Reshaping a minibinder against the transcriptional regulator MntR

The surface that the binder covered on MntR, a transcriptional regulator from Planctomycetota, was formed by several helices. Nonpolar side chains lay there among charged and polar ones. The binder was a 63-residue miniprotein with four helices. All structures and binding outcomes described here were computed by a structure prediction model, and none was measured in an experiment.

Target sequence: MSPTTDYNLTASLEDYLEAIFNISAKGSVARSKDIAQMLDVSPASVTGALRTLAEKELVNYKPYGLVTLTPEGENEARRIVHKHNIIKLFFVDILGIDHNTAQQAACEAEHSFGPKIINKLVSFVEFFSRQSSQGTDLVKQFREFCNANDVGETIKEASNG

Starting binder sequence: SPEAARAREFFGIPLFARYVERNGAKTKRDRYFLAGFHASLLPLLSEEDRREARRLYREAMRQ

Folding the sequences together gives this model.
Amino acid sequence: MSPTTDYNLTASLEDYLEAIFNISAKGSVARSKDIAQMLDVSPASVTGALRTLAEKELVNYKPYGLVTLTPEGENEARRIVHKHNIIKLFFVDILGIDHNTAQQAACEAEHSFGPKIINKLVSFVEFFSRQSSQGTDLVKQFREFCNANDVGETIKEASNG
Amino acid sequence: SPEAARAREFFGIPLFARYVERNGAKTKRDRYFLAGFHASLLPLLSEEDRREARRLYREAMRQ
């Protein structure tokens, strides 16, 4: 079994690693309260998750509620953040989904997408983006197709009805 | 890794610029996500592209 089984991480533990990485990247010290606010969870949930992650040697739980990633924790967190950003960019840049909806969907979807799906998604977004640079704008054509066929409007009408 | 190599090839400055433009940095949570994306991207960029990515990041965070 890979360490991941690959680290035996649940979806919620992956969310904690991602939160710690993002808070630290902003130049902020990662504190338990900031993690709780970002994930909208209780302080008790944060403490339990940090204990589990520390037992897995992915975080260092320091005095005064300070949290840092171990080197292995940072590697795992970067992988999760990559998935999140790839999925979000696909939703926003290719599909034209609004920022708030795309952010929510990426947070939920990132735990289900494995490397095979992510690789294809990266290739797909790259293919569409490179066509724009070469004078054929497939993203623009796709959005015009959606507007002309009223696909988004039809779906909204059905869900509202 | 193959995923990292493809991310570098794909996550160039034009894509980061679009991300910043479309996502903004309005809430504290959005700022954390933008910071994470920026930090995850930097090792994949050339030194020239890193300078431009940092410029775009700083401008977005100034709001």

Each design made one or more swaps in the parent sequence, meaning the best binder so far, and was compared with it. Swaps were carried forward only when a design became the new parent.

Tyr57Phe removed a hydroxyl group from the binder's fourth helix, where the tyrosine had grazed target Ala25 and Lys26. The design ranked worse. It could not be placed reliably on the target, and such faint original contacts did not explain the loss.

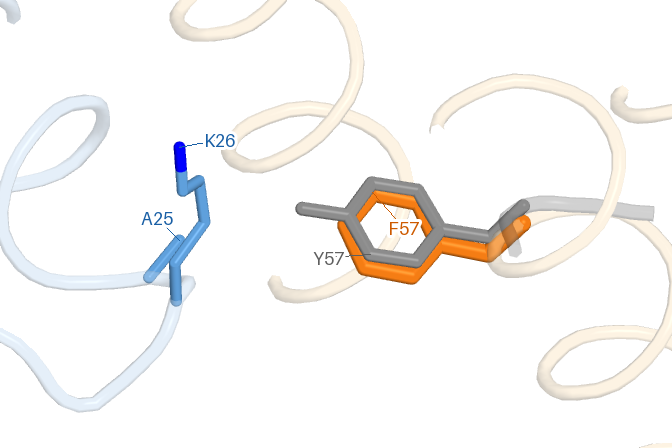
Tyr57Phe beside target Ala25 and Lys26, with the old side chain gray, the new one orange and target residues blue. Each close-up shows one of several predicted models, with close polar atoms joined by dashes; the description keeps to bonds found in a majority of the models.

Asn23Tyr, in the second helix, replaced a residue that hydrogen-bonded to target Lys88 and met target His99 through packing and a backbone hydrogen bond. The result was a poorer predicted binder. Tyrosine lay against the same residues without those bonds, and its packing apparently did not compensate.

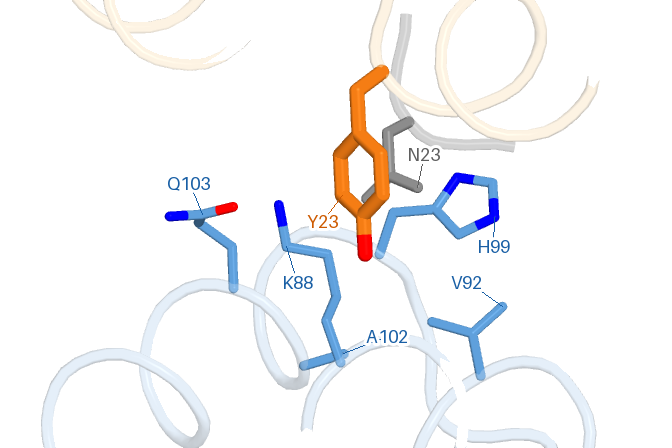
Asn23Tyr with target Lys88, Val92 and His99.

Tyr19Asn/Tyr32Phe/Leu44Val spanned the second and third helices. Tyr19 had rested on target Lys88 and Leu89, Tyr32 on target Asn22, Ile23, Lys26 and Met38, and Leu44 had no lasting partner. This design ranked far worse and had no dependable binding position. Losing the ring at position 19 was a plausible cause, although that swap was not isolated.

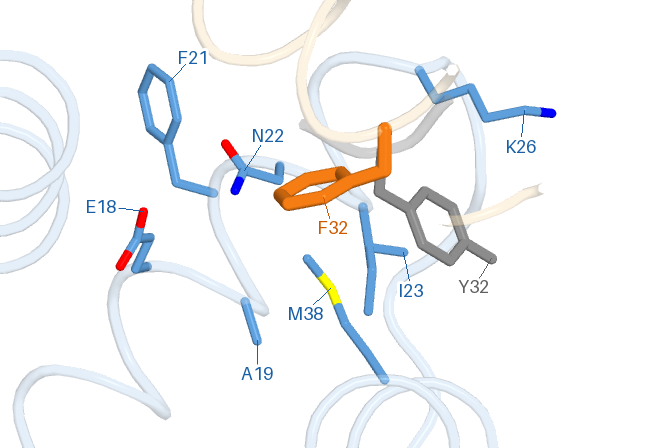
Tyr32Phe laid onto the parent's pose, near target Asn22, Ile23, Lys26 and Met38.

Phe11Lys/Lys28Thr/Ala35Glu came next. Phe11 had touched target Ile86, Lys28 had brushed target Asp34 and Gln37, and Ala35 had sat against target Ala25 and Lys26. Together the swaps were expected to hurt greatly, and no convincing complex emerged. Burying a charge is costly, so the charges introduced at nonpolar positions 11 and 35 may have contributed.

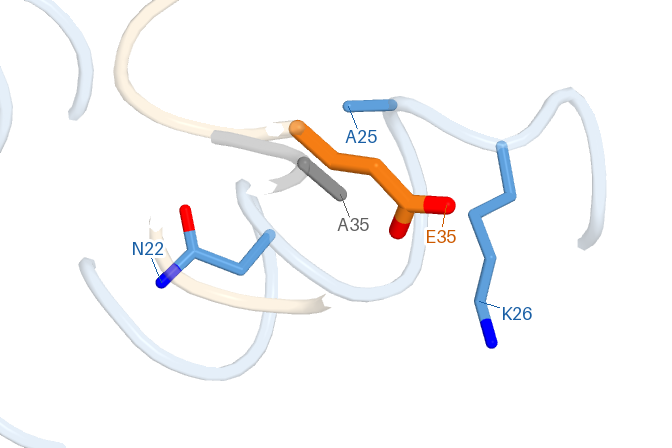
Ala35Glu with target Asn22, Ala25 and Lys26.

Asn23Ile again replaced the asparagine that bonded to target Lys88 and His99. This design ranked better and became the parent sequence. Isoleucine nestled against target Lys88, Leu89 and Val92, while binder Asp30 gained a salt bridge to that lysine. Binder Arg22 shifted its packing from target Val92 to Asp93, and binder Phe33 left target Met38. A branched aliphatic side chain probably suited the leucine and valine patch, against which neither asparagine nor tyrosine had packed.

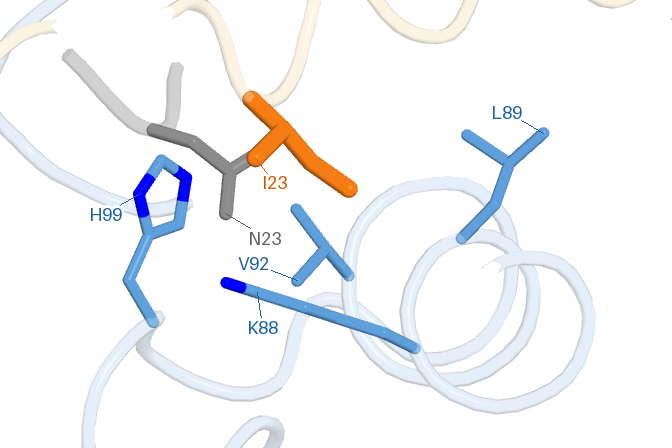
Asn23Ile with target Lys88, Leu89, Val92 and His99.

Arg18Ser/Arg22Ser/Phe37Thr shortened three side chains. Both arginines had formed salt bridges with target Asp93, Arg18 had also bonded to target Ser129, and Phe37 had leaned on target Asn85. The design ranked worse. Ser18 and Thr37 scarcely reached the target, Ser22 lay on target His99, and binder Ile23 lost its packing. New contacts elsewhere, including a salt bridge from binder Lys28 to target Asp34, seemingly could not offset these losses.

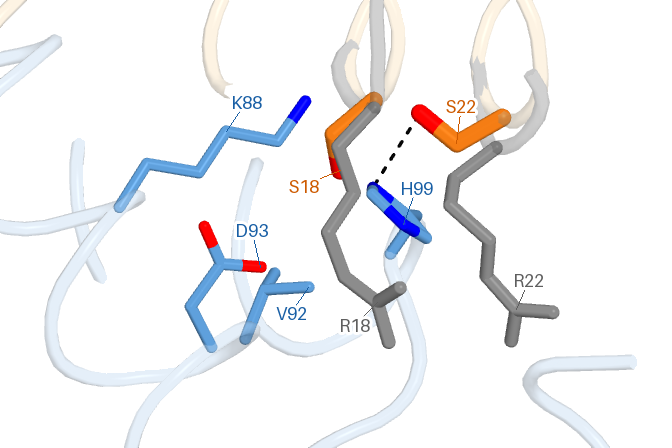
Arg18Ser and Arg22Ser near target Val92, Asp93 and His99, with the old binder laid onto the new pose.

In Phe11Trp/Ile23Thr/Gly36Met, the old Phe11 had touched target His82, Ile86 and Val122, and binder Ile23 had covered target Lys88, Leu89 and Val92. Gly36 had skimmed target Phe21, Asn22, Ala25 and Val81. The combination gave a much poorer predicted binder whose placement was uncertain. Crowding at position 11 or 36, or weaker nonpolar packing at 23, could each have been responsible.

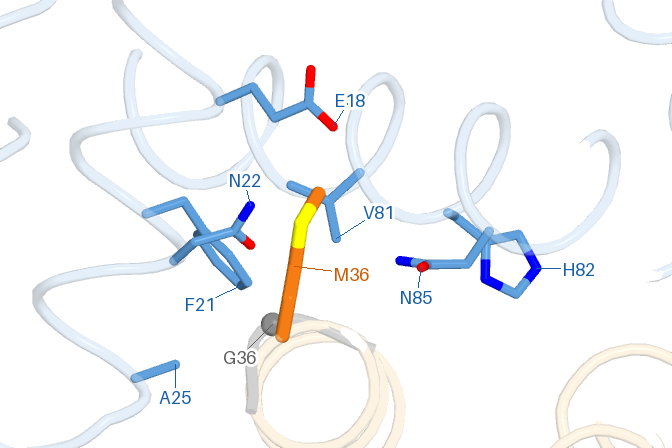
Gly36Met laid onto the parent's pose, near target Phe21, Asn22, Ala25 and Val81.

Phe33Tyr/Phe37Tyr/Arg62Ala added hydroxyls to two rings and trimmed an arginine that had no steady target partner. Phe33 had contacted target His84 and Gln103, and Phe37 target Asn85. The ranking was essentially unchanged, so the parent stayed. Both tyrosines kept those partners, suggesting room for the hydroxyls, and binder Ser40 gained contacts with target Arg78 and His82.

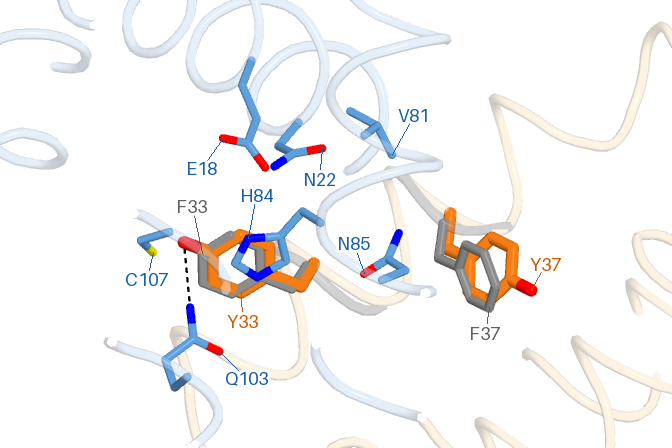
Phe33Tyr and Phe37Tyr with target His84, Asn85 and Gln103.

Tyr19Trp/Arg22His/Lys26Arg altered the second helix and the following loop. Tyr19 had hydrogen-bonded to target Asn85 and touched target Leu89, Arg22 had engaged target Asp93 and His99, and binder Lys26 had no regular contact. The design ranked far worse, without a trustworthy pose. Tryptophan may have been too bulky, and histidine too short and weakly charged to keep the salt bridge, but their effects could not be separated.

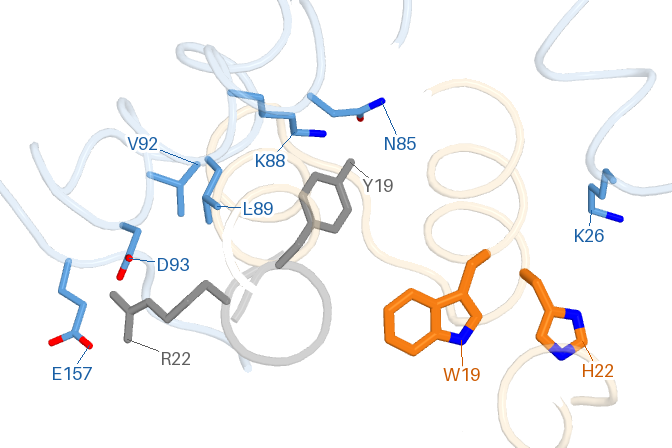
Tyr19Trp and Arg22His laid onto the parent's pose, near target Asn85, Leu89 and Asp93.

Tyr32Phe, now alone, changed the ring lying against target Asn22, Ile23, Lys26 and Met38. It was expected neither to help nor to hurt, and was not kept. Phenylalanine preserved all these contacts, which implied that the ring mattered more than its hydroxyl. It also pointed to the other swaps as the likelier trouble in Tyr19Asn/Tyr32Phe/Leu44Val.

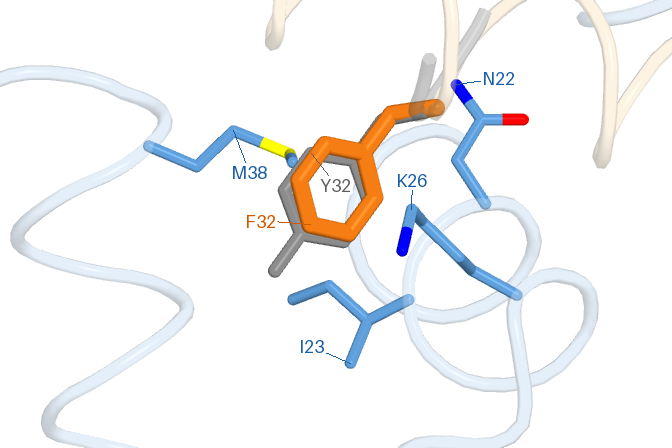
Tyr32Phe with target Asn22, Ile23, Lys26 and Met38.

Phe11Tyr added a hydroxyl to the loop residue touching target His82, Ile86 and Val122. A better predicted binder resulted, and Tyr11 joined Ile23 in the parent sequence. The ring stayed on target Ile86 and Val122, while binder Arg29 lost its hydrogen bond to the backbone of target Met38. These contacts did not explain the gain, though a hydroxyl might suit the polar edge of this patch near target His82.

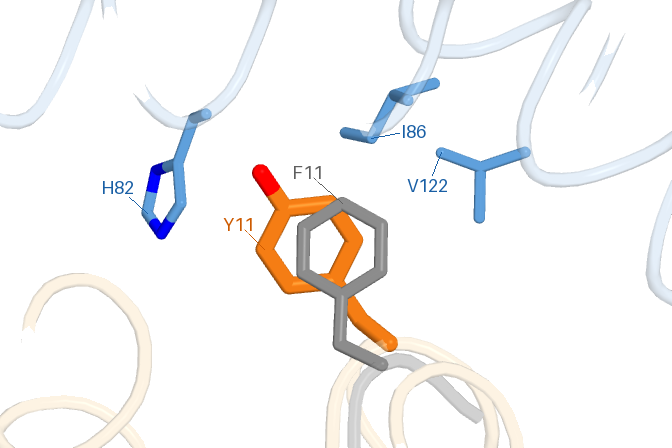
Phe11Tyr with target His82, Ile86 and Val122.

Arg18Ser, on its own, removed a side chain that lay against target Asp93 and formed a salt bridge with it. The swap was expected to hurt badly. Serine hardly reached the aspartate, binder Tyr11 lost target Val122, and binder Tyr19 moved from target Asn85 to Lys88. The long, positive arginine probably helped hold the neighbouring interface in position.

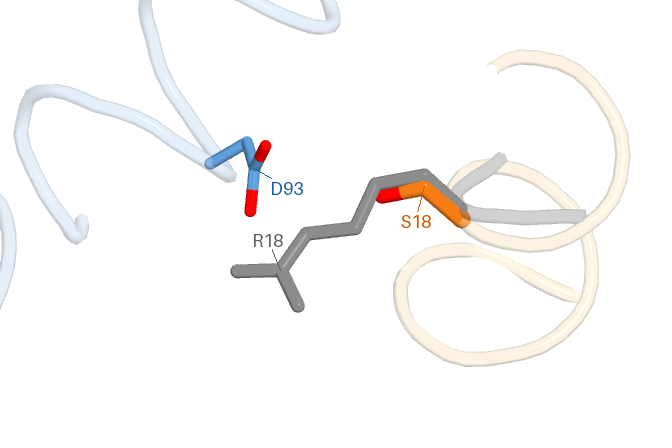
Arg18Ser beside target Asp93, with the old binder laid onto the new pose.

Ser46Asp put a charge on a loop residue with no persistent target contact. The design ranked about level with the parent, which was retained. Aspartate likewise found no partner, consistent with a position outside the interface. In this model, binder Tyr11 hydrogen-bonded to target His82.

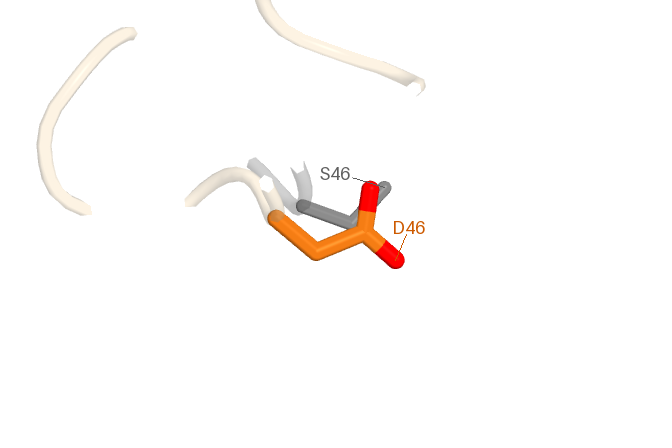
Ser46Asp, with no target residue close enough to be drawn.

Ser40Ile enlarged a third-helix residue that fitted against target Phe21, Arg78 and His82 and hydrogen-bonded to the histidine. It ranked far worse, and the binder found no reliable seat. Isoleucine lacks a hydroxyl, and its branched side chain probably overfilled a tight site.

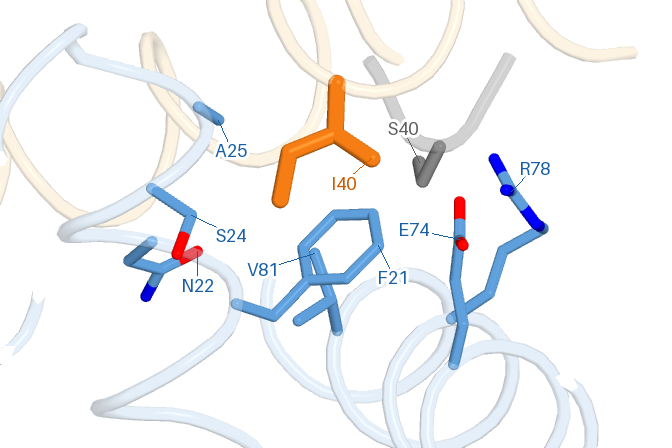
Ser40Ile laid onto the parent's pose, near target Phe21, Arg78 and Val81.

Ala39Gly/Ser40Tyr/Leu44Glu replaced the same serine along with Ala39, which had touched target Phe21, and Leu44, which had just reached target His82. Predicted binding was much poorer, with no well-defined complex. Excess bulk at position 40 would fit the isoleucine result, but glycine could also have loosened the helix, and the glutamate's share was unknown.

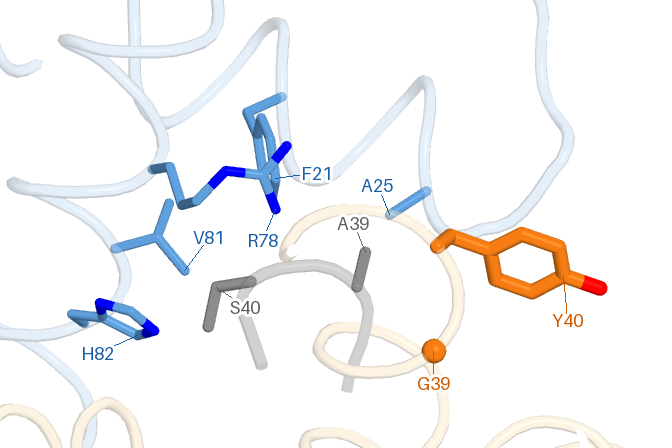
Ala39Gly and Ser40Tyr laid onto the parent's pose, near target Phe21, Arg78 and His82.

Phe37Met exchanged the ring resting on target Asn85 for a flexible chain. This swap was expected to hurt. Methionine still touched the asparagine, and binder Asp30 gained a hydrogen bond to target His99, so the contacts offered no clear cause. A preference for a flat ring would agree with the earlier designs containing tyrosine or threonine here.

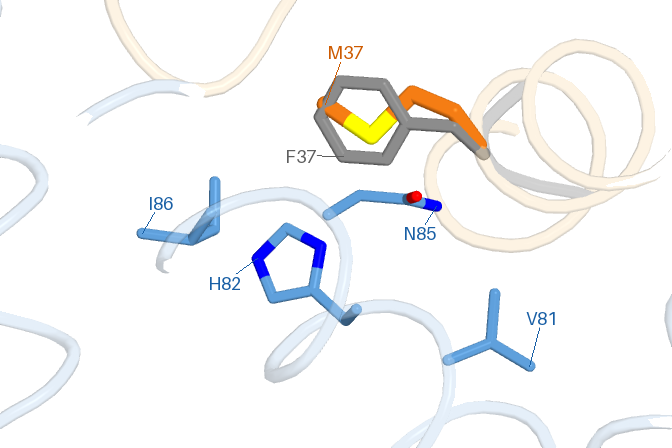
Phe37Met with target Val81, His82, Asn85 and Ile86.

Ile13Leu/Phe33Tyr/Glu52Arg changed Phe33, then against target Glu18, His84 and Gln103, and two residues without steady target contacts. The design ranked better, and all three swaps entered the parent sequence. Tyr33 left Glu18, kept its other partners and hydrogen-bonded to Gln103, while binder Leu15 newly met target Ile86 and Val122. Either gain could have helped, but no swap could be credited alone, particularly as Phe33Tyr had appeared in a neutral design.

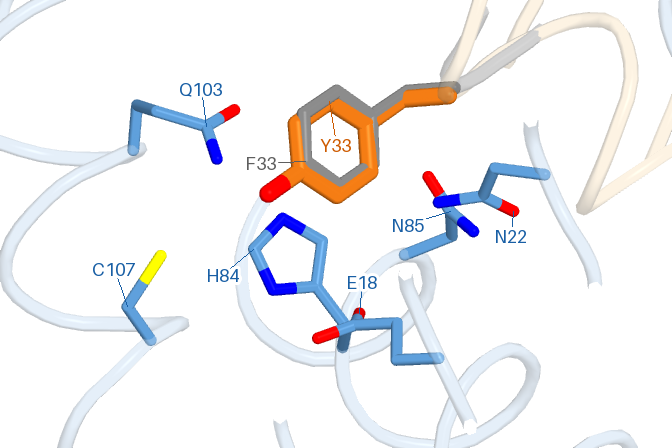
Phe33Tyr with target Glu18, His84 and Gln103.

Leu44Pro replaced a third-helix residue that only brushed target His82. The design ranked far worse. Proline touched target Arg78, but binder Pro43 lost that partner, binder Leu15 lost target Ile86, and binder Met61 lost target Lys26. Proline cannot donate a backbone hydrogen bond, and a second one in succession probably distorted the helix.

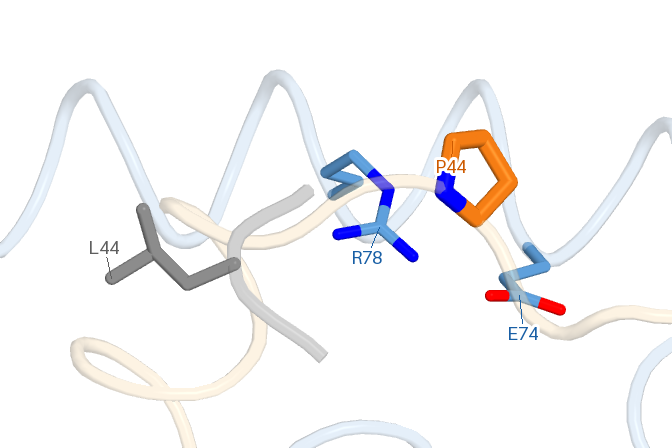
Leu44Pro near target Glu74 and Arg78, with the old binder laid onto the new pose.

The best design overall carried Phe11Tyr/Ile13Leu/Asn23Ile/Phe33Tyr/Glu52Arg. It ranked far better than the start, and its interface was predicted with confidence.

Final binder sequence: SPEAARAREFYGLPLFARYVERIGAKTKRDRYYLAGFHASLLPLLSEEDRRRARRLYREAMRQ

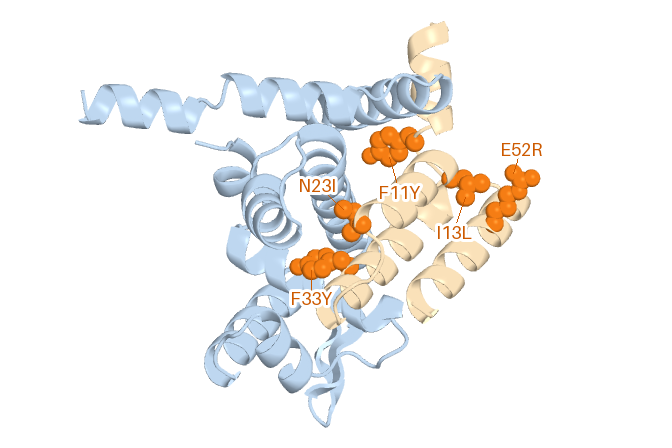
The final complex, with the target pale blue, the binder pale orange and side chains that differ from the start as orange spheres.

The predictions favored an interface carried by the binder's second and third helices and the loop at position 11. They preferred tyrosine at 11, against target His82, Ile86 and Val122, and isoleucine at 23, against target Lys88, Leu89 and Val92. They strongly favored keeping Arg18 opposite target Asp93. Binder Arg22 at that aspartate and Tyr19 at target Asn85 and Leu89 also appeared worth keeping, although they were changed only in combinations.

Along the third helix, the predictions favored aromatic rings: either tyrosine or phenylalanine at 32, a ring at 37 against target Asn85, and possibly tyrosine at 33 to bond with target Gln103. Position 40 was best left as a small, polar serine, and combined swaps gave weaker support for keeping Ala35, Gly36 and Ala39. The changes to avoid were shortening Arg18, adding bulk at 40, placing proline at 44, removing the hydroxyl of Tyr57 and, less certainly, putting charges at 11 and 35.